User: The target is an Imm50 family immunity protein from Peptostreptococcaceae.

Target sequence: MWYDLLDNNIYITKLYNKVPNLVDIKINEMNILEEGDKVRIVFDLSSYADNPPKKWIQSEYNTTVVEIDLFEIQEINMFSMSKNIYKSDINIWRDNDNYINVDIKGRFNVSIKAIVGMIQSISGYCNQCKL

Starting binder: DNDGRIRVMRFEFRVEFFGHNAKIVVEVFLNEDGKSYTVEASLSIDGEVKNEIEVIVESDDEDEAEEEAAELLEKLFEEALRRLEELHERDLRN

Modelled complex:
Amino acid sequence: MWYDLLDNNIYITKLYNKVPNLVDIKINEMNILEEGDKVRIVFDLSSYADNPPKKWIQSEYNTTVVEIDLFEIQEINMFSMSKNIYKSDINIWRDNDNYINVDIKGRFNVSIKAIVGMIQSISGYCNQCKL
Amino acid sequence: DNDGRIRVMRFEFRVEFFGHNAKIVVEVFLNEDGKSYTVEASLSIDGEVKNEIEVIVESDDEDEAEEEAAELLEKLFEEALRRLEELHERDLRN
Repeated sequence: MWYDLLDNNIYITKLYNKVPNLVDIKINEMNILEEGDKVRIVFDLSSYADNPPKKWIQSEYNTTVVEIDLFEIQEINMFSMSKNIYKSDINIWRDNDNYINVDIKGRFNVSIKAIVGMIQSISGYCNQCKL
Repeated sequence: DNDGRIRVMRFEFRVEFFGHNAKIVVEVFLNEDGKSYTVEASLSIDGEVKNEIEVIVESDDEDEAEEEAAELLEKLFEEALRRLEELHERDLRN
């Protein structure tokens, strides 16, 4: 699973019976921080939590949002943007040199190589398009 | 709220370089008539808005609106990099 390579990956497994793959997902933010040493990606999962916490139920949320941070960036390659900004596939793997690679295809064409990645936060919100 | 429009997309891009912060926000709205979209894009540097662009896409094809959004994002990204470079050059002179 894509989250296995990221630190702080236990909580997401409590929210889902099966955590969704990162296919045709909506990317909300991409931040290049700390002079390029840190990248933050914020995206909606393709499905809402199977087991939402009480506060999410009380707030009537319908969407799960994940924020990941990548640290000690070795490489960022950004290609010409495709015609579609916010529906993308995200692939995360560890290469033979033990770097974490994140490849975003579809909306952005971005390749990121980092030493460490983590799930910074998982939260909910109400997406008006689903109402 | 959105004046009867439905926001179908919001994307934020941020770059922190040379001690400055550039922020781009692009939004796509389906207009009330259901036959057109409004694409809004903005660039801020260090919290101050430097550019705002609005385009009306007279088509009910969401892909055409999304393509316009991508074009505005690219345009503002290029402007952001230019402005950050100018600020860096000014900072080096001080």

All structures and effects on binding here are a prediction model's plausible guesses, not measurements.

What does Phe11Ser do to the binder?

Reply: Phe11, on the binder's first strand, rests against target Ile27, Asn28, Glu29, Met30 and Phe108. The mutant is far inferior by the score. It has no reliable predicted placement, probably because serine is too small and polar to cover this partly hydrophobic patch.

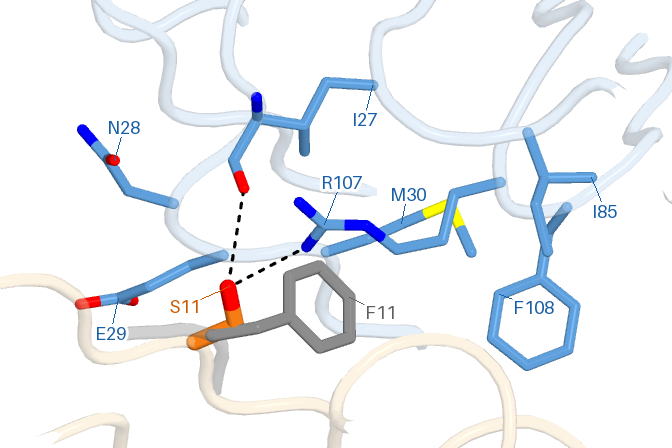
Phe11Ser, with the old side chain gray, the new one orange and target residues, including Ile27, Met30 and Phe108, blue. Each close-up shows one of several predicted models, with close polar atoms joined by dashes; the description keeps to bonds found in a majority of the models.

User: What about Glu16Lys with Ala70Ser?

Reply: Glu16, on the first strand, forms backbone hydrogen bonds with target Ile32 and Glu35 and touches Leu33. Ala70, in the helix, grazes target Met81, Ser82 and Lys83. By the score, this pair is far inferior, and no dependable complex emerges. Lysine may disturb the strand pairing, but either replacement could be responsible.

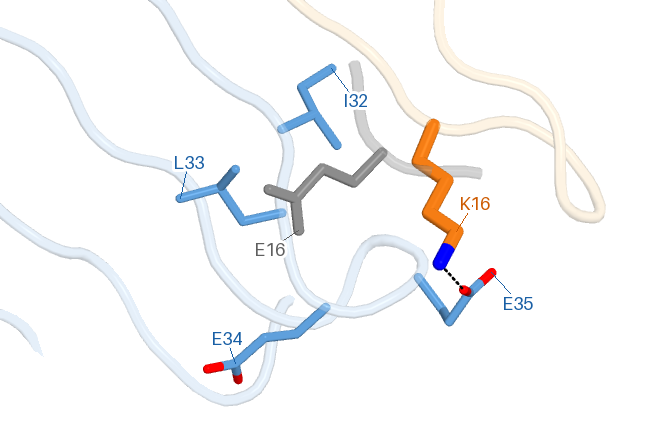
Glu16Lys beside target Ile32, Leu33, Glu34 and Glu35.

User: And Glu12Tyr with Glu67Met?

Reply: Glu12 pairs with the backbone of target Asn28 and Met30 and lies against the similarly charged Glu29. Glu67, in the helix, touches target Lys83. The score rates the mutant inferior. Tyr12 keeps the pairing, and binder Arg14 gains a salt bridge to target Glu29 and a hydrogen bond to Asn31, but Met67 finds no lasting partner. Losing the helix contact may matter, though the replacements cannot be separated.

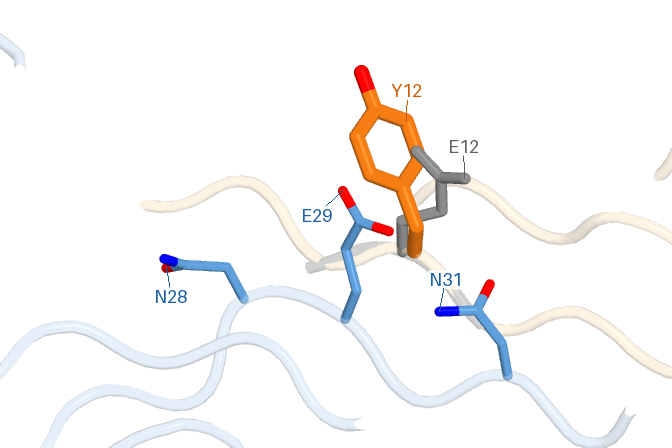
Glu12Tyr with target Asn28, Glu29 and Asn31.

User: How do Arg14Glu and Glu66Leu fare together?

Reply: Arg14 pairs with the backbone of target Met30 and Ile32 and touches Asn31. In the helix, Glu66 meets target Tyr86 and forms a salt bridge with Arg107. The score is essentially unchanged, so the parent sequence stays. Glu14 keeps the pairing, hydrogen-bonds to target Asn31 and reaches Leu33, while Leu66 retains only target Tyr86. These gains may offset the lost salt bridge.

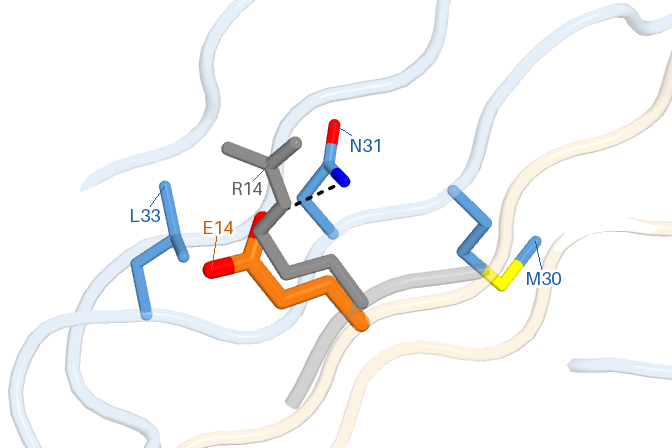
Arg14Glu near target Met30, Asn31 and Leu33.

User: What happens with Gly19Lys?

Reply: Gly19, in the loop after the first strand, hydrogen-bonds through its backbone to target Glu35. Lysine is inferior by the score. It makes no stable contact, and although binder Phe18 now leans on target Glu35, binder Glu16 and Phe17 lose their hold on that residue. Glycine probably permits a turn that lysine adopts less easily.

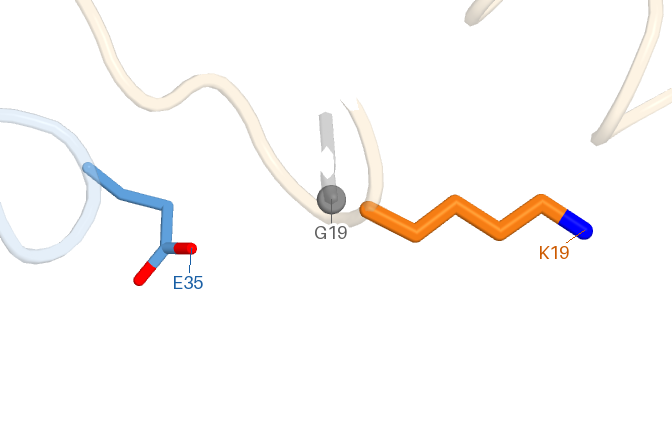
Gly19Lys next to target Glu35.

User: What about Glu16Ile?

Reply: Glu16 lies over target Leu33, its backbone bonded to Ile32 and Glu35. This mutant scores as far inferior, with no trustworthy binding arrangement. Isoleucine generally suits strands, so the result suggests that glutamate's polar side chain matters here.

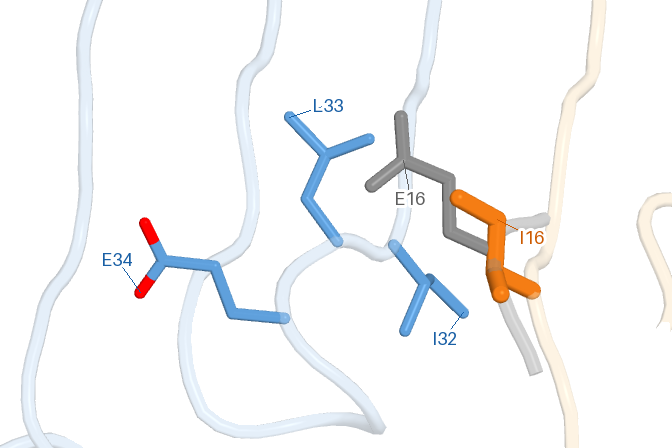
Glu16Ile with target Ile32, Leu33 and Glu34.

User: And Asn2His?

Reply: Asn2, in the binder's opening loop, only brushes target Gln128. The mutant scores level with the parent sequence and is not kept. Histidine makes no persistent contact, so the position seems peripheral.

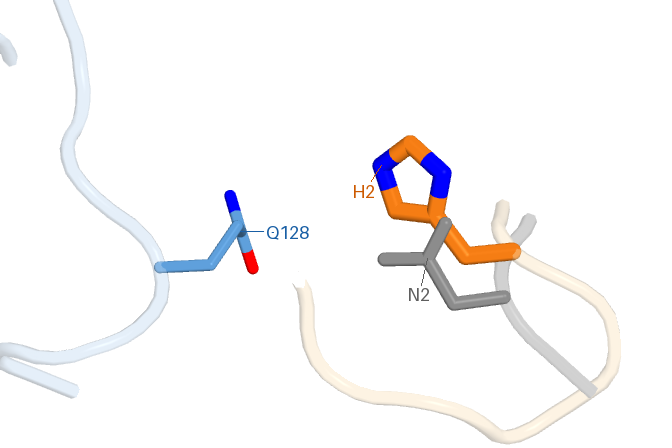
Asn2His near target Gln128.

User: How does Glu16Ser compare?

Reply: Glu16 bonds to the backbone of target Ile32 and Glu35 while touching Leu33. Serine comes out inferior by the score. Only the Ile32 pairing survives, and binder Phe17 loses target Glu35 and Gly36. A short polar side chain apparently cannot hold this end of the strand in place.

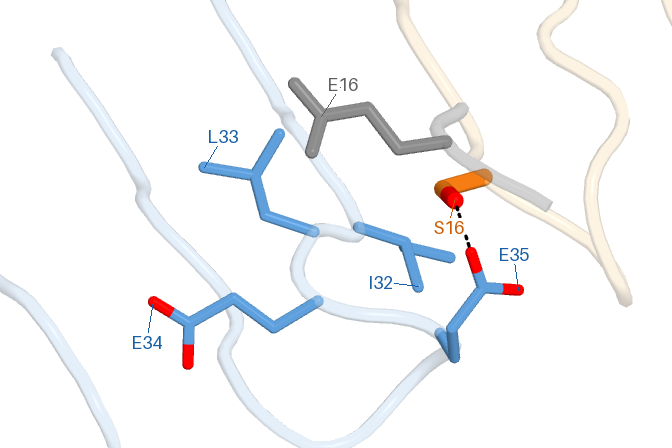
Glu16Ser alongside target Ile32, Leu33, Glu34 and Glu35.

User: What does Leu73Phe do?

Reply: Leu73, in the helix, sits against target Met81 and Phe108. This mutant is superior by the score and becomes the parent sequence. Phenylalanine touches the same residues, so the contacts alone do not explain the gain. Its larger ring may fill the hydrophobic space more snugly.

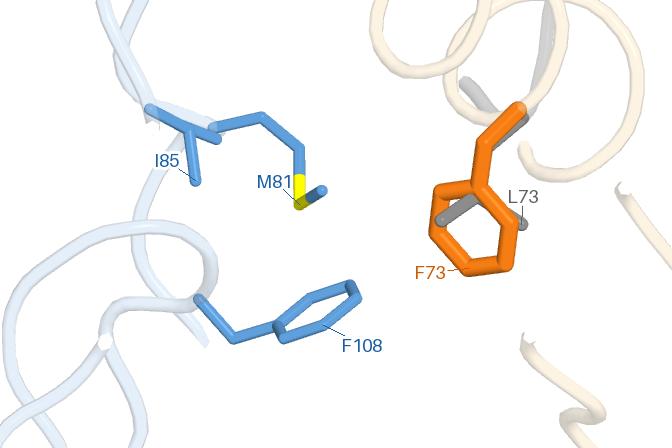
Leu73Phe among target Met81, Ile85 and Phe108.

User: What about Glu12Ile?

Reply: Glu12 pairs with target Asn28 and Met30, close to the negative charge of Glu29. The score hardly moves, and the parent sequence stands. Ile12 preserves the pairing, while binder Arg14 gains a salt bridge to target Glu29 and changes how it hydrogen-bonds to Asn31. Relieving the charge repulsion seems insufficient by itself.

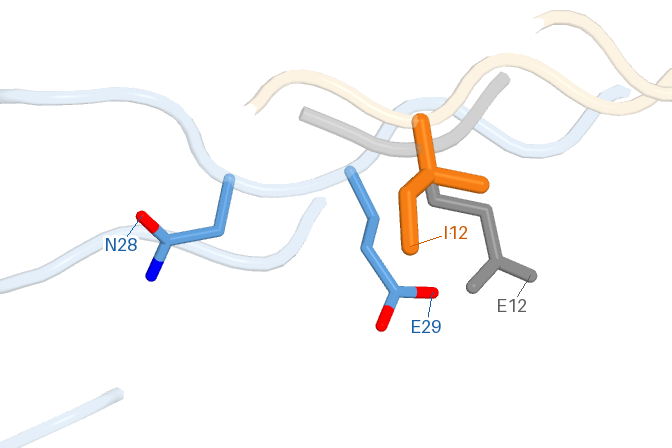
Glu12Ile beside target Asn28 and Glu29.

User: And Arg14Gln?

Reply: Arg14 makes backbone hydrogen bonds to target Met30, Asn31 and Ile32, and rests on Asn31. Glutamine is about equal by the score and is not carried forward. It keeps those contacts, suggesting that the backbone matters most here. Elsewhere, target Tyr86 gains a hydrogen bond from binder Glu62 but loses binder Asp63, and binder Phe73 slips off target Phe108.

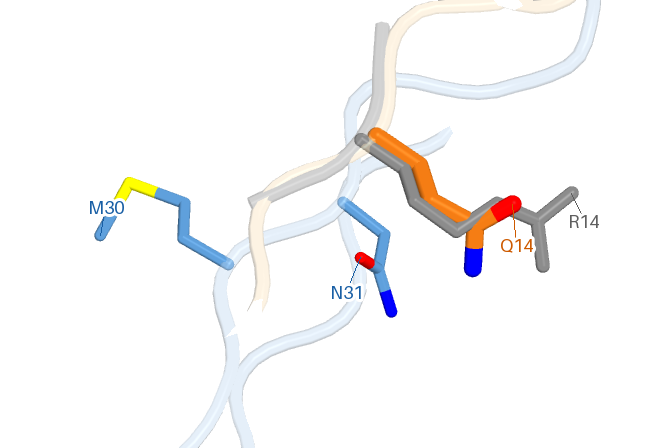
Arg14Gln with target Met30 and Asn31.

User: How does Phe17Gly fare?

Reply: Phe17, at the end of the first strand, covers target Ile32, Glu35 and Gly36. By the score, the mutant is inferior. Glycine only skims target Glu35, binder Arg14 and Gly19 lose backbone bonds to target Asn31 and Glu35 respectively, and binder Asp63 leaves target Tyr86. Removing the side chain probably both sacrifices packing and loosens the strand.

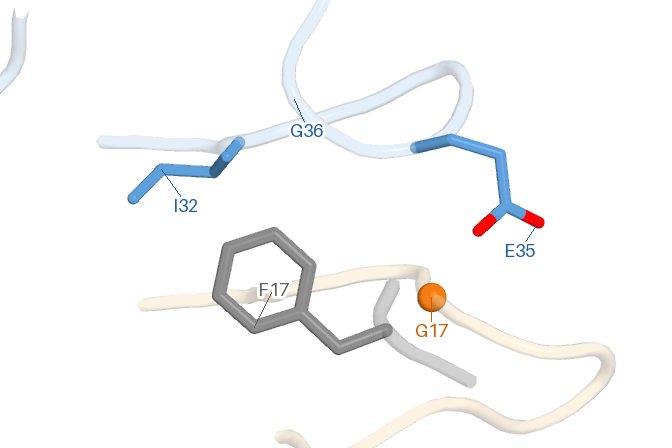
Phe17Gly near target Ile32, Glu35 and Gly36.

User: What about Glu12Arg with Val15Phe?

Reply: Glu12 pairs with target Asn28 and Met30 beside Glu29, and Val15, on the same strand, touches target Ile32. The combination scores as inferior. Arg12 forms a salt bridge with target Glu29 and Phe15 still meets target Ile32, but binder Arg14 and Glu16 lose backbone bonds to target Asn31 and Glu35 respectively. The bulky ring may pry at the pairing, although neither replacement is tested alone.

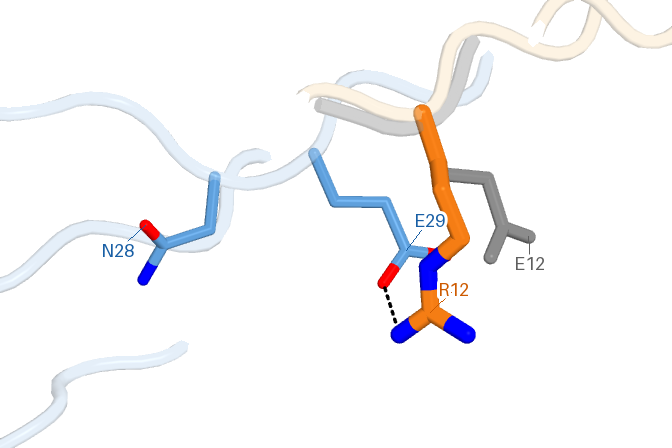
Glu12Arg next to target Asn28 and Glu29.

User: What happens with Met9Asp?

Reply: Met9, early in the first strand, scarcely reaches target Arg107. The score rates this mutant superior, making it the parent sequence. Asp9 forms a salt bridge with that arginine, the likely source of the gain. Binder Phe11 also shifts onto target Arg107 and away from Ile27, Glu29 and Met30.

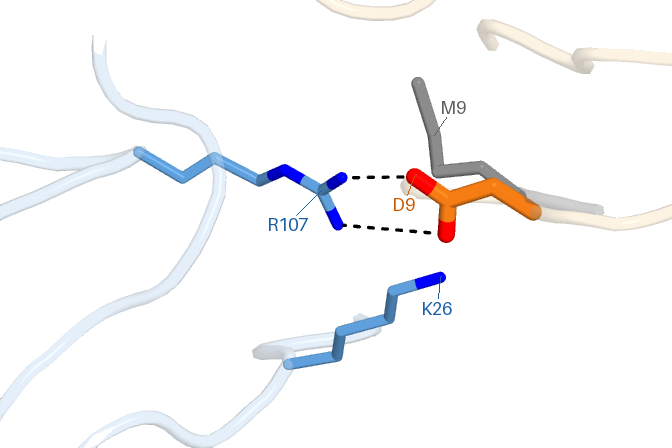
Met9Asp with target Lys26 and Arg107.

User: And Glu16Leu?

Reply: In this parent sequence, Glu16 pairs with target Ile32 and Glu35, touches Leu33 and also hydrogen-bonds to the backbone of Glu34. Leucine is far inferior by the score. It touches target Glu35 but pairs only with Ile32. Binder Phe17 loses both those residues, though binder Ala70 picks up target Asn84. Leucine's side chain cannot accept a hydrogen bond, which probably leaves the target loop unsecured.

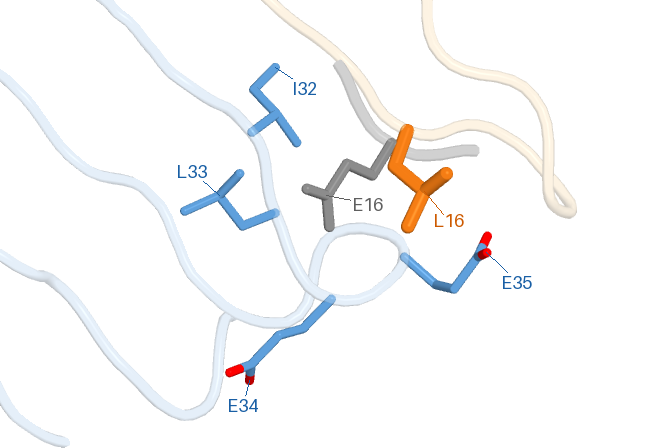
Glu16Leu beside target Ile32, Leu33, Glu34 and Glu35.

User: How does Glu16Phe compare?

Reply: Glu16 again engages the target stretch from Ile32 to Glu35. This mutant is inferior by the score. Like leucine, phenylalanine keeps the Ile32 pairing, leans on Glu35 and costs binder Phe17 its contacts with both. The contacts do not explain why the penalty is smaller than leucine's, but every variant here is consistent with a need for glutamate's reach and carboxylate.

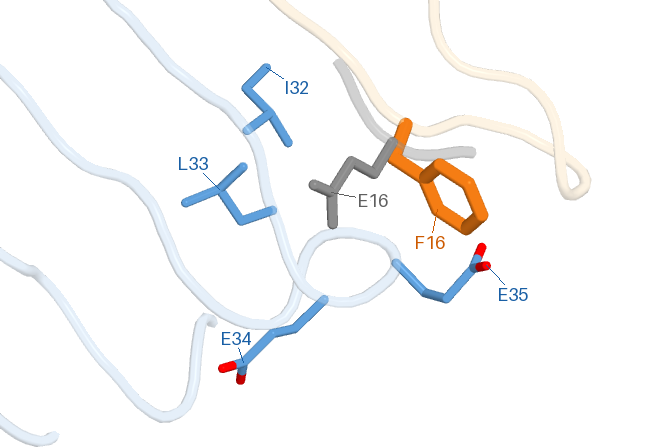
Glu16Phe near target Ile32, Leu33, Glu34 and Glu35.

User: What does Glu66Asp do?

Reply: Glu66 lies against target Tyr86 and forms a salt bridge with Arg107. The score is about the same, so the parent sequence is retained. The shorter aspartate loses the bridge and only grazes target Lys83, Ile85 and Tyr86. Binder Asp9 may compensate, since it already engages target Arg107 and now touches Tyr86 too.

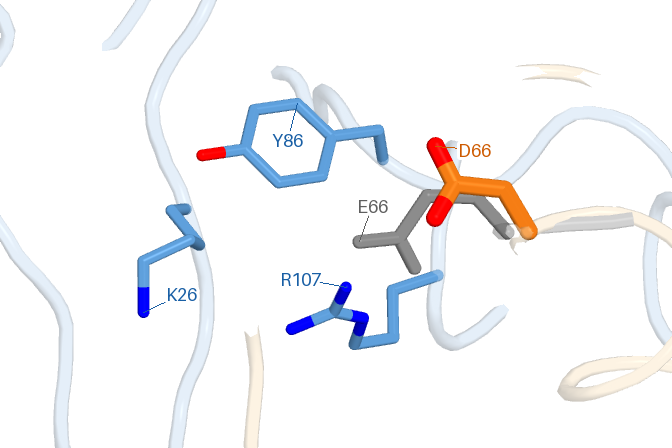
Glu66Asp with target Lys26, Tyr86 and Arg107.

User: What about Glu12Ile with Phe17Met?

Reply: Glu12 pairs with target Asn28 and Met30 next to the acidic Glu29, while Phe17 contacts target Ile32, Glu35 and Gly36. Together the replacements are superior by the score, and both are kept. Ile12 maintains the pairing, binder Arg14 gains a salt bridge to target Glu29 and a hydrogen bond to Asn31, and Met17 touches only target Glu35. Glu12Ile alone is neutral in an earlier parent sequence, which points to methionine or the combination, but the contacts do not settle it.

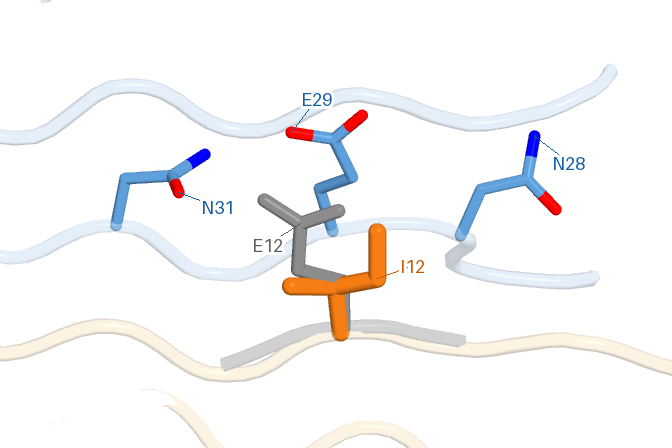
Glu12Ile alongside target Asn28, Glu29 and Asn31.

User: Which design is best overall, and what does this target want?

Reply: The best carries Met9Asp, Glu12Ile, Phe17Met and Leu73Phe. It is far superior to the start by the score, and its interface is predicted with confidence.

Final binder: DNDGRIRVDRFIFRVEMFGHNAKIVVEVFLNEDGKSYTVEASLSIDGEVKNEIEVIVESDDEDEAEEEAAELFEKLFEEALRRLEELHERDLRN

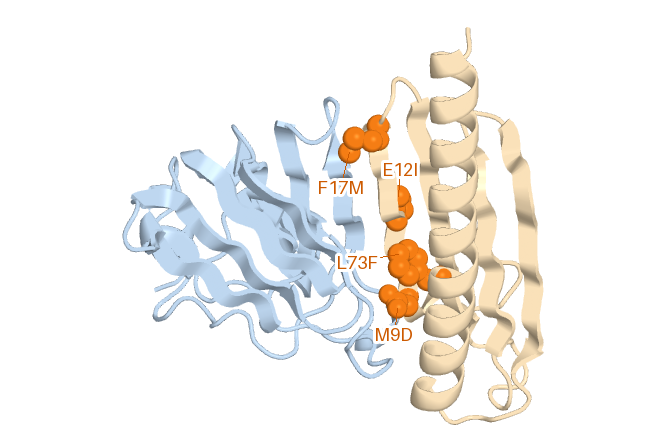
The whole final complex, with the target pale blue, the binder pale orange and side chains that differ from the start as orange spheres.

The predictions favor a binder strand whose positions 12, 14 and 16 pair with the target backbone from Asn28 to Glu35. Position 16 prefers glutamate over every alternative tried, while positions 12 and 14 are more tolerant. At the strand's end, the predictions favor a substantial hydrophobic side chain such as methionine at 17, and glycine at 19.

They also favor aromatic packing, with binder Phe11, Phe13, Phe73 and Phe77 covering the patch formed by target Met30, Ile32, Met78 and Phe108. Aspartate at binder position 9 complements target Lys26 and Arg107, whereas the salt bridge from binder Glu66 appears dispensable.

For predicted binding, avoid shrinking position 11 to serine or 17 to glycine, replacing Glu16, or putting lysine at 19. A new salt bridge may not help if backbone pairing is lost along the way.